# A nanobody interface with a Pseudonocardia anti-anti-sigma factor

The target is an anti-anti-sigma factor from Pseudonocardia sp. MH-G8, possibly a single domain of the full protein. Its site combines helical surfaces with adjoining loops and is largely hydrophobic, with charged residues among the nonpolar ones. The binder is a nanobody of 121 residues, numbered sequentially rather than by an antibody scheme.

Target sequence: MSSTHVGDAVVVSLTGVVDMLTAPRLLPAVDDCVTDGRCTLLAVDLRQVTFLASAGLVALMDVREFAEGRGLPFRVVTGDNRRVLRPFEITGIGRAVTVCGSMSEALSAPGRSGS

Starting nanobody: QVQLQESGGGLEQPGGSLRLSCATSGVPLSRLFVGWYRQAPGKQRELVATFLSPDFAQYADFVEGRFTISRDNAKNTVYLQMNGLRPEDTAVYYCHALQLKSRRYGYDNYWGQGTQVTVSS

Modelled complex:
């Protein structure tokens, strides 16, 4: 798991297996980035995820609630990664978060800088 | 407080079968996200199988169709049926449960003490 800034957006990238051993790091990493200051958009990049377990889905929903409480736009980047899209389809979580097919789609959302 | 107790481990020959059980208590099993992990000597603990939803199980790629996770909510028990055992399946197998916190972000997680599965080489 890594994080980076793209302008005033924060991108947190997950790789490999996202389960109860790895997912608990997600919300603290997001919280640290938001506390650092001028985040106007949060994206979680799942394109390199090879397995998304229920703990990962819970962590994504926790991040969503965290972002909503702060008025922070939140996007999930999946590309065409079936290892993520299938769990989203089965659980219905794809309807609860904003899913983007590419990072450029996630970072070009209107209204981010005008809030 | 959720408690988990595994049983059913043992010594098997390659190609053999074992059925692991995990008795849960403290919270109805229907309110938990449950799964099985394993840890071989000198390796990191890794996911074997978990429920993504009440009706859908996921498996690690190395399972290759050999294992089946199931649950009986009335008995508060989770199972792992292990068929086609291989020496590389030798590990301590842990039951795991996630319980969502009712009021805020996050969850509590619980582990059993583990049950040893040994497959002779």
């Amino acid at each position: 798991m890594s994080s980076t800034h793209v302008g005033d957006a924060v991108v947190v990238s997950l790789t490999g297996v996202v389960d109860m051993l790895t997912a608990p790091r997600l919300l603290p990493a997001v919280d640290d980035c938001v506390t650092d200051g001028r985040c106007t958009l949060l994206a979680v990049d799942l394109r390199q995820v090879t397995f998304l377990a229920s703990a990962g889905l819970v962590a994504l929903m926790d991040v969503r609630e965290f972002a909503e409480g702060r008025g922070l736009p939140f996007r999930v980047v999946t590309g065409d990664n079936r290892r993520v899209l299938r769990p989203f389809e089965i659980t219905g979580i794809g309807r609860a978060v904003t899913v983007c097919g590419s990072m450029s789609e996630a970072l070009s959302a209107p209204g981010r800088s005008g809030s | 407080q959720v408690q988990l107790q595994e049983s059913g481990g043992g010594l098997e020959q390659p190609g053999g079968s074992l059925r692991l059980s995990c008795a849960t208590s403290g919270v109805p099993l229907s309110r938990l996200f449950v799964g099985w992990y394993r840890q071989a000597p000198g390796k990191q603990r890794e996911l074997v199988a978990t429920f993504l939803s009440p009706d859908f199980a996921q498996y690690a790629d190395f399972v290759e169709g050999r294992f089946t996770i199931s649950r009986d909510n009335a008995k508060n028990t989770v199972y792992l049926q292990m068929n086609g055992l291989r020496p590389e399946d030798t590990a301590v197998y842990y039951c795991h449960a996630l319980q969502l916190k009712s009021r805020r972000y996050g969850y509590d997680n619980y582990w059993g003490q583990g049950t040893q599965v040994t497959v002779s080489s």

All structures and effects described here are computed, and none has been confirmed by experiment. Each trial makes one or more swaps in the nanobody and is compared with the parent, the best design up to that point.

## The CDR2 and CDR3 surfaces

The first trial, F51→S, replaces a CDR2 phenylalanine that only grazes target S54. It is computed to be unfavorable and is discarded. The variant cannot be placed reliably on the target. Since the ring makes so little contact, its role may be to support the shape of CDR2.

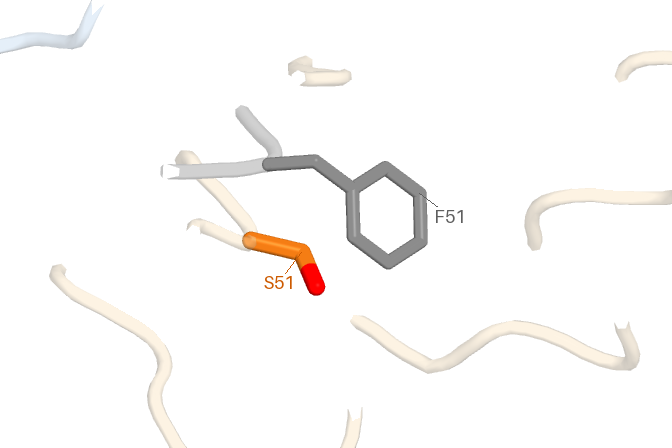
Binder F51→S, with no target residue near enough to draw; close-ups show old side chains in gray, new ones in orange and target residues in blue. Only one of the repeated predictions is pictured each time, with dashes for its possible hydrogen bonds; the description keeps to bonds found in a majority of the models.

L52→F + F56→W enlarges two CDR2 side chains. Binder L52 rests against target L57, P87, I90 and T91, and binder F56 against target R86 and I90. The pair ranks far worse and is dropped. No dependable binding geometry emerges. Crowding around target I90 is plausible, although neither swap can be blamed individually.

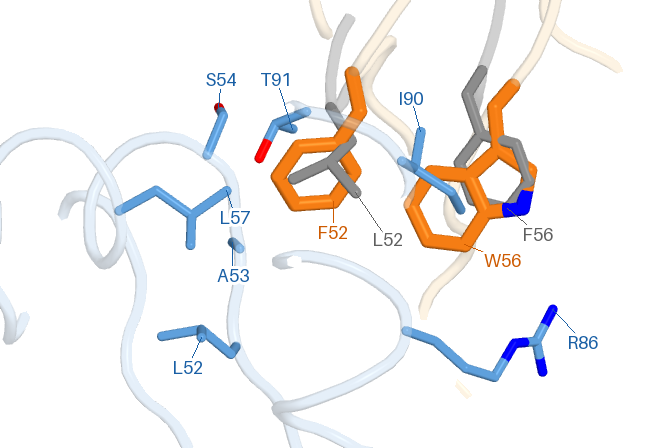
Binder L52→F + F56→W with target L57, R86, I90, T91 and their neighbors.

In CDR3, L98→F + N109→Y changes a leucine touching target A55 and an asparagine touching target M20. This trial is predicted to be strongly beneficial and becomes the parent. Binder F98 reaches target M20, S54, A55 and V58, while Y109 keeps the M20 contact and framework Y37 gains a hydrogen bond to target D19. The broad ring at 98 probably covers more nonpolar surface, but this trial alone cannot divide the credit.

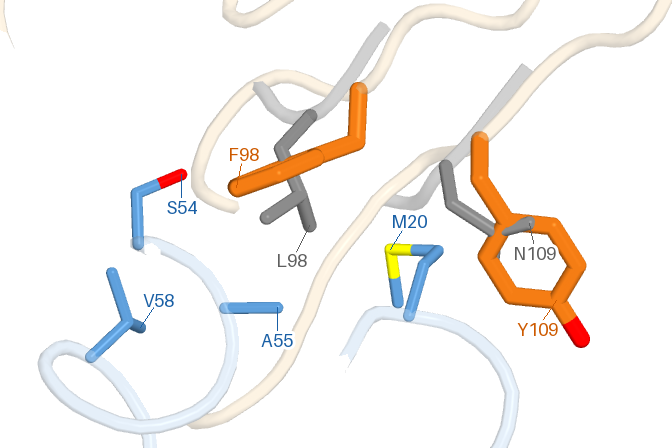
Binder L98→F + N109→Y with target M20, S54, A55 and V58.

S53→T adds a methyl group to a CDR2 serine that lightly brushes target I90. The swap is predicted to be helpful and is carried forward. Threonine makes slight contact with both target I90 and T91, though binder Y107 loses touch with target M20. The extra carbon may suit this nonpolar edge, but such faint contacts explain little.

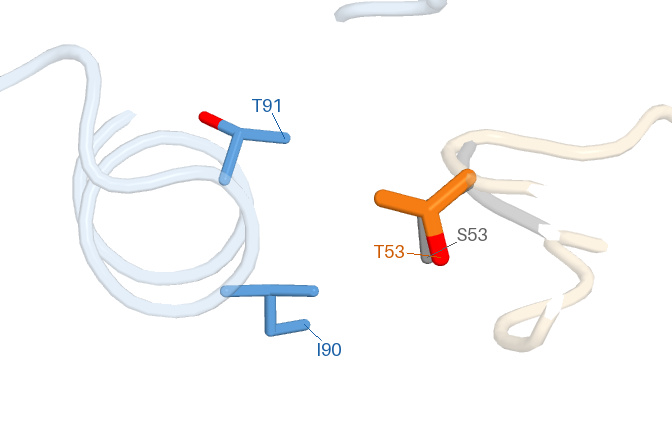
Binder S53→T with target I90 and T91.

## CDR2 beside target P87, I90 and T91

L52→W + Y59→R alters the binder leucine, now lying against target S54, P87, I90 and T91, and a tyrosine that skims target F51. The result is computed to be highly unfavorable, so the parent stays. W52 touches target L57, P87 and I90, and R59 remains peripheral. Elsewhere, binder F98, Y107 and W111 lose their contacts with target M20, P24 and L21, respectively. These distant losses suggest that the whole nanobody shifts, perhaps pushed by the bulky indole.

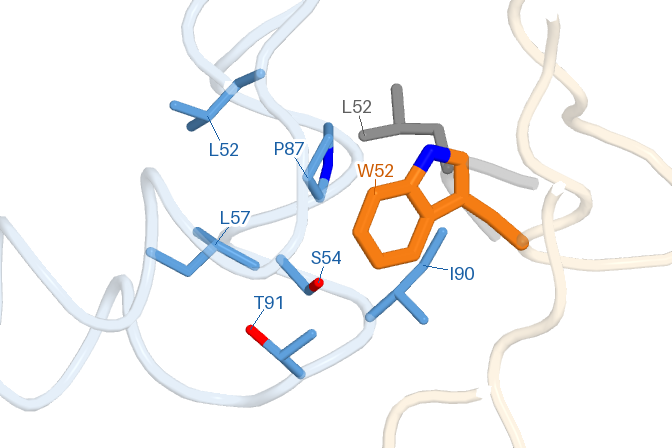
Binder L52→W with target S54, L57, P87, I90 and T91, the old binder superimposed on the new pose.

L52→I changes only the branching of the same binder side chain, between target S54, P87, I90 and T91. It ranks far worse and is rejected. Isoleucine keeps target P87 and T91 and gains L57, but gives up S54 and I90. The two isomers are similarly hydrophobic, so the position appears to select for shape.

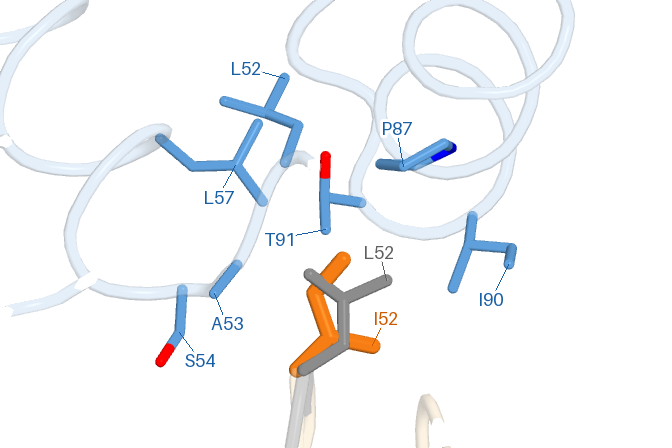
Binder L52→I with target S54, L57, P87, I90, T91 and nearby residues.

F56→Q puts an amide in place of the binder ring resting on target I90. It is expected to reduce affinity and is not kept. Glutamine still reaches I90, but a flexible polar side chain probably covers an isoleucine less effectively than a flat hydrophobic one.

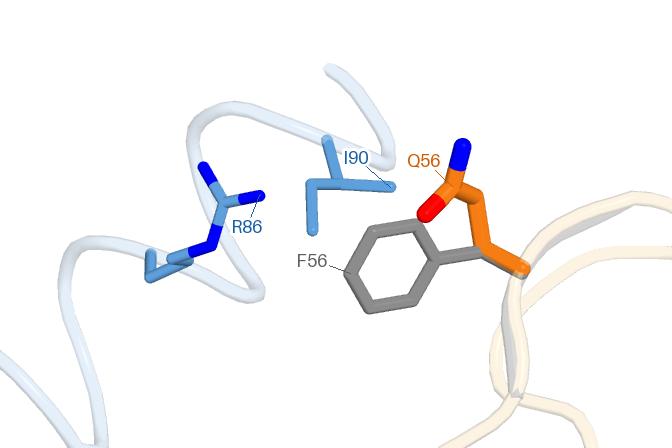
Binder F56→Q with target R86 and I90.

## The face around target S54, A55 and V58

K101→W + Y107→M involves two CDR3 residues. The lysine has no persistent target contact, whereas the tyrosine lies against target P24 and V58 and hydrogen-bonds to the backbone of A55 and A59. The combination is predicted to be deleterious and is set aside. Neither new residue engages the target consistently. The loss of binder Y107 is the likelier cause, since methionine has neither its ring nor its hydroxyl.

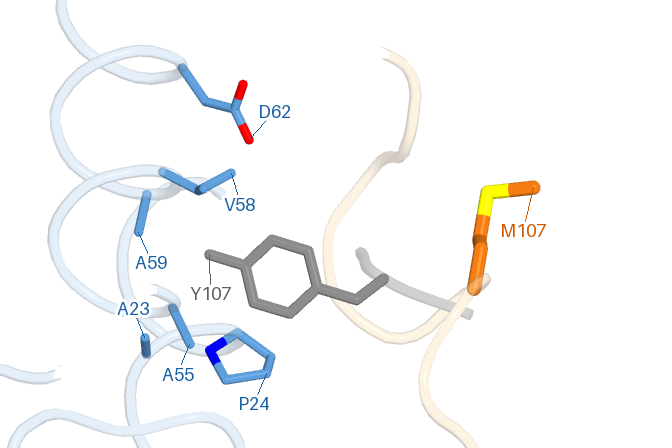
Binder Y107→M with target A23, P24, A55, V58, A59 and D62.

In CDR1, F33→L shrinks a side chain that sits against target S54. This swap is predicted to be harmful, and F33 is retained. Leucine hardly reaches the serine. Binder T50 picks up a contact with target F51, but binder Y37 loses its hydrogen bond to the backbone of target M20. The ring may fill space that keeps nearby framework contacts aligned.

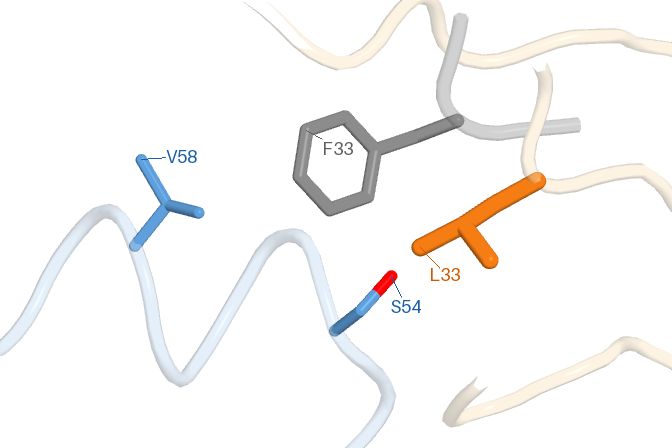
Binder F33→L with target S54 and V58.

F98→L restores the starting residue where the parent's phenylalanine touches target M20 and A55. The reversion ranks worse and is abandoned. Leucine retains only A55, and the hydrogen bond from binder Y37 to the target M20 backbone again disappears. This single swap shows that F98 contributes in its own right, probably by spanning the gap between the target's loop and helix.

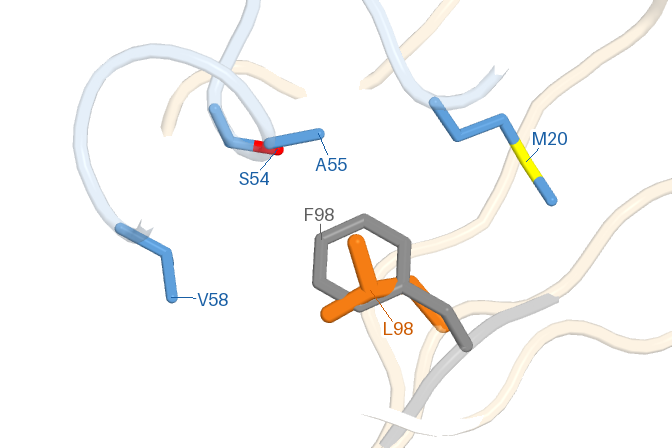
Binder F98→L with target M20, S54, A55 and V58.

## From target F51 to the adjoining helices

Q58→F replaces a CDR2 glutamine that leans on target F51 and hydrogen-bonds to the backbone of target L52. It is computed to be very unfavorable and goes no further. The predicted docking becomes uncertain. Phenylalanine cannot supply the hydrogen bond, and its bulk may also obstruct the approach to the target loop.

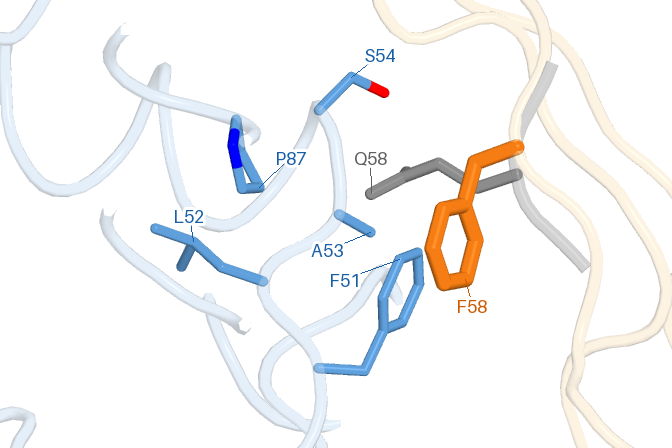
Binder Q58→F with target F51, L52, A53, S54 and P87.

L52→R introduces a charge where the binder leucine meets target S54, P87, I90 and T91. The swap is predicted to be severely deleterious, and leucine stays. No trustworthy arrangement of the complex is found. A long cation is probably a poor fit for this mostly nonpolar patch, especially with target R83 and R86 nearby.

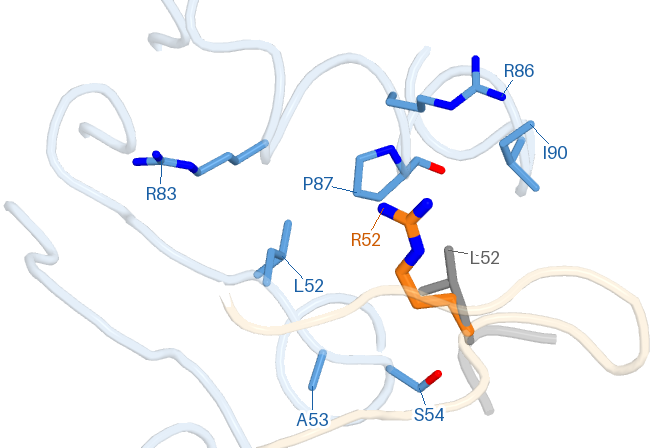
Binder L52→R with target S54, R83, R86, P87, I90 and nearby residues.

T53→L + K101→T changes the binder threonine at the fringe of target I90 and T91, along with the lysine that lacks a stable contact. The pair is predicted to be neutral, leaving the parent in place. L53 sits more fully against both target residues, binder Y107 regains target M20, and T101 remains unengaged. The added contact brings no net gain, suggesting either tolerant positions or effects that cancel.

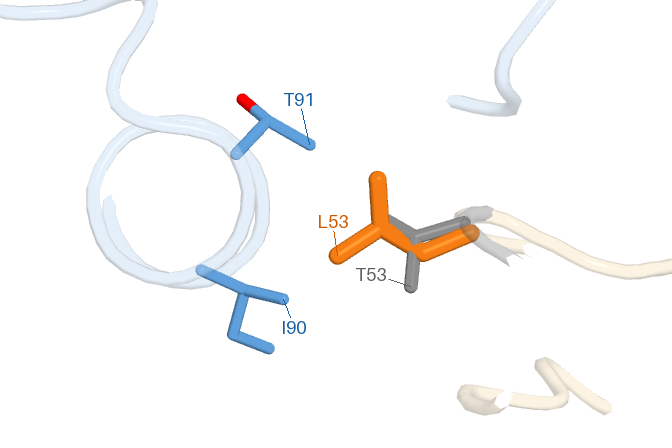
Binder T53→L with target I90 and T91.

F56→K + F98→V removes two binder rings, one touching target I90 and the other target M20 and A55. This trial is expected to reduce affinity sharply and is discarded. K56 still meets I90 and V98 keeps only M20, while binder L100 loses target V58. Reduced hydrophobic coverage at both sites is a reasonable explanation, consistent with the earlier single swaps at these positions.

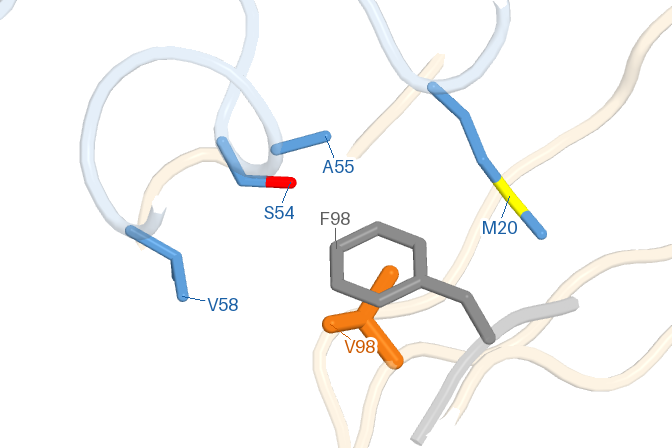
Binder F98→V with target M20, S54, A55 and V58.

Y59→F deletes the hydroxyl from the binder tyrosine at the edge of target F51. It is predicted to be harmless but offers no advantage, so it is not adopted. Phenylalanine makes the same glancing contact, implying that the hydroxyl contributes little.

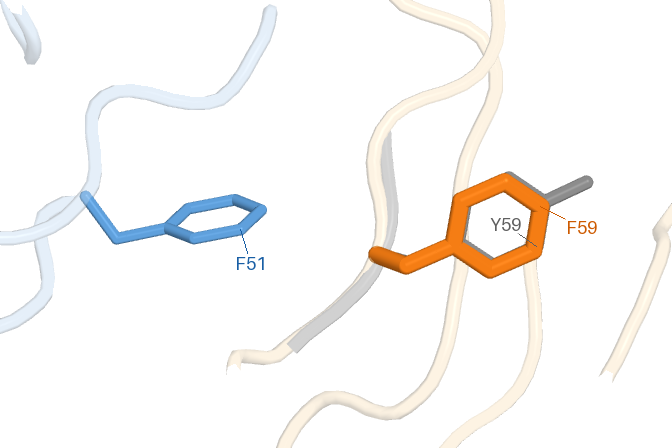
Binder Y59→F with target F51.

## CDR3 between target E65 and M20

T53→S + Y105→H reverts the binder threonine near target I90 and T91 and replaces a CDR3 tyrosine. That tyrosine touches target L27, D62, E65 and F66 in the starting design but has no consistent partner in this parent. The variant ranks far worse and is rejected. S53 only brushes target I90, while H105 contacts target D62 and E65 and hydrogen-bonds to E65. Undoing the helpful threonine probably accounts for part of the decline, but the contacts do not explain its size.

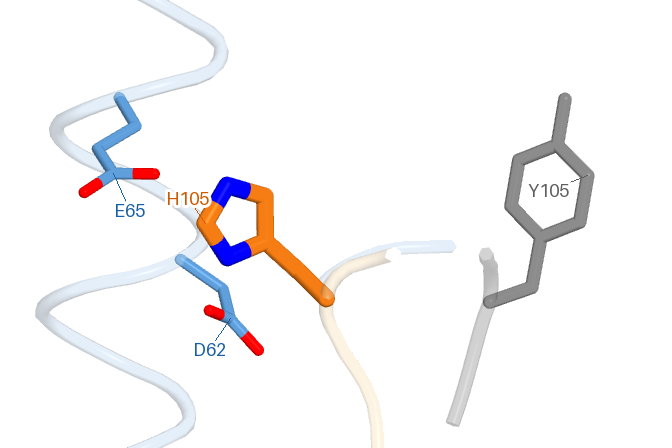
Binder Y105→H with target D62 and E65, the old binder superimposed on the new pose.

Y109→D places a small acidic residue where the binder tyrosine touches target M20. The swap is expected to enhance affinity and gives the new parent. Aspartate keeps the M20 contact, and binder R45, L47 and Y107 gain contacts with target L21, D19 and M20, respectively, although binder Y37 loses its hydrogen bond to target D19. No salt bridge to the target appears for D109, so the benefit may come from letting its neighbors settle around the target loop.

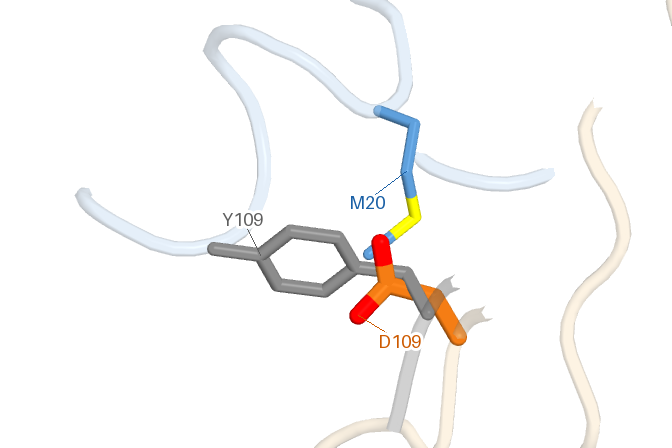
Binder Y109→D with target M20.

F98→M substitutes a flexible chain for the binder ring, which now spans target M20, A55 and V58. It is computed to be unfavorable and is not retained. Methionine touches only target S54 and A55. Binder Y107 loses target P24, and binder Y105 trades target L27 and F66 for a contact with M61 and a hydrogen bond to R64. The rigid ring may therefore help position the rest of CDR3.

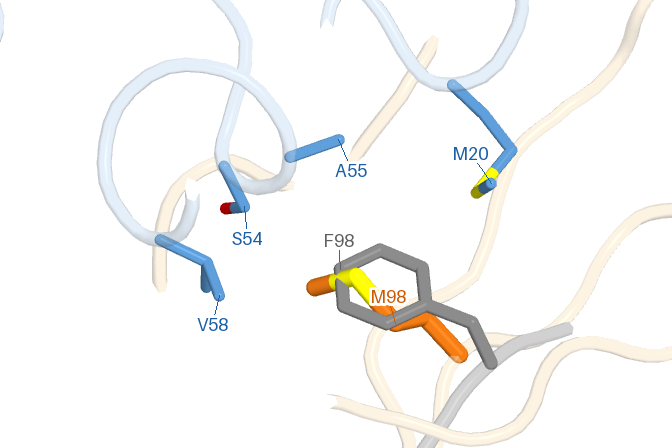
Binder F98→M with target M20, S54, A55 and V58.

## The interface as a whole

The best design is the parent produced by Y109→D. It differs from the start by S53→T + L98→F + N109→D, ranks far better than that design, and has a confidently predicted interface.

Final nanobody: QVQLQESGGGLEQPGGSLRLSCATSGVPLSRLFVGWYRQAPGKQRELVATFLTPDFAQYADFVEGRFTISRDNAKNTVYLQMNGLRPEDTAVYYCHAFQLKSRRYGYDDYWGQGTQVTVSS

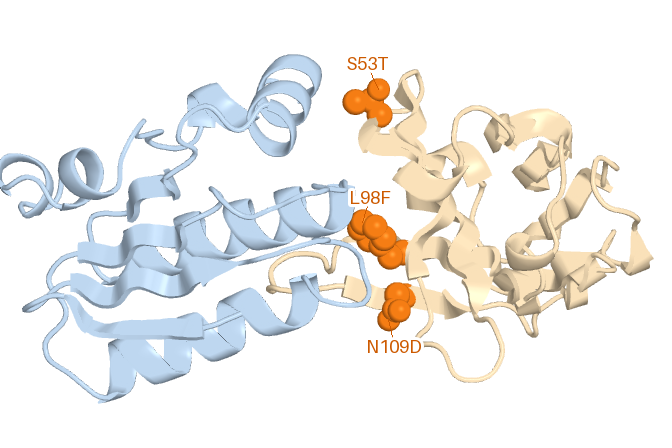
The final complex, with the target pale blue, the binder pale orange and side chains that differ from the start shown as orange spheres.

The predictions favor closely fitted hydrophobic side chains at two patches. Target S54, P87, I90 and T91 prefer leucine at binder position 52, with phenylalanine at 56 covering I90. Target M20, A55 and V58 prefer phenylalanine at binder position 98 over leucine or methionine. Binder F33 against target S54 and binder F51 within CDR2 are also favored over the smaller residues tried.

Polar anchors complete the modelled interface. Binder Q58 hydrogen-bonds to the backbone of target L52, and binder Y107 combines ring contacts with hydrogen bonds to the backbone of target A55 and A59. The framework's Y37, R45, L47 and W111 surround target D19 to L21, while binder D61 pairs with target R83, though none of these framework residues was varied. At the margins, threonine is preferred to serine at binder position 53, aspartate is preferred to tyrosine at 109, and position 59 accepts tyrosine or phenylalanine.

The predictions argue against altered branching, extra bulk or positive charge at binder position 52, polar replacements at 56, and loss of the hydrogen-bonding side chains at 58 and 107. Overall, they favor matching the target's shape and backbone over simply adding size or contacts.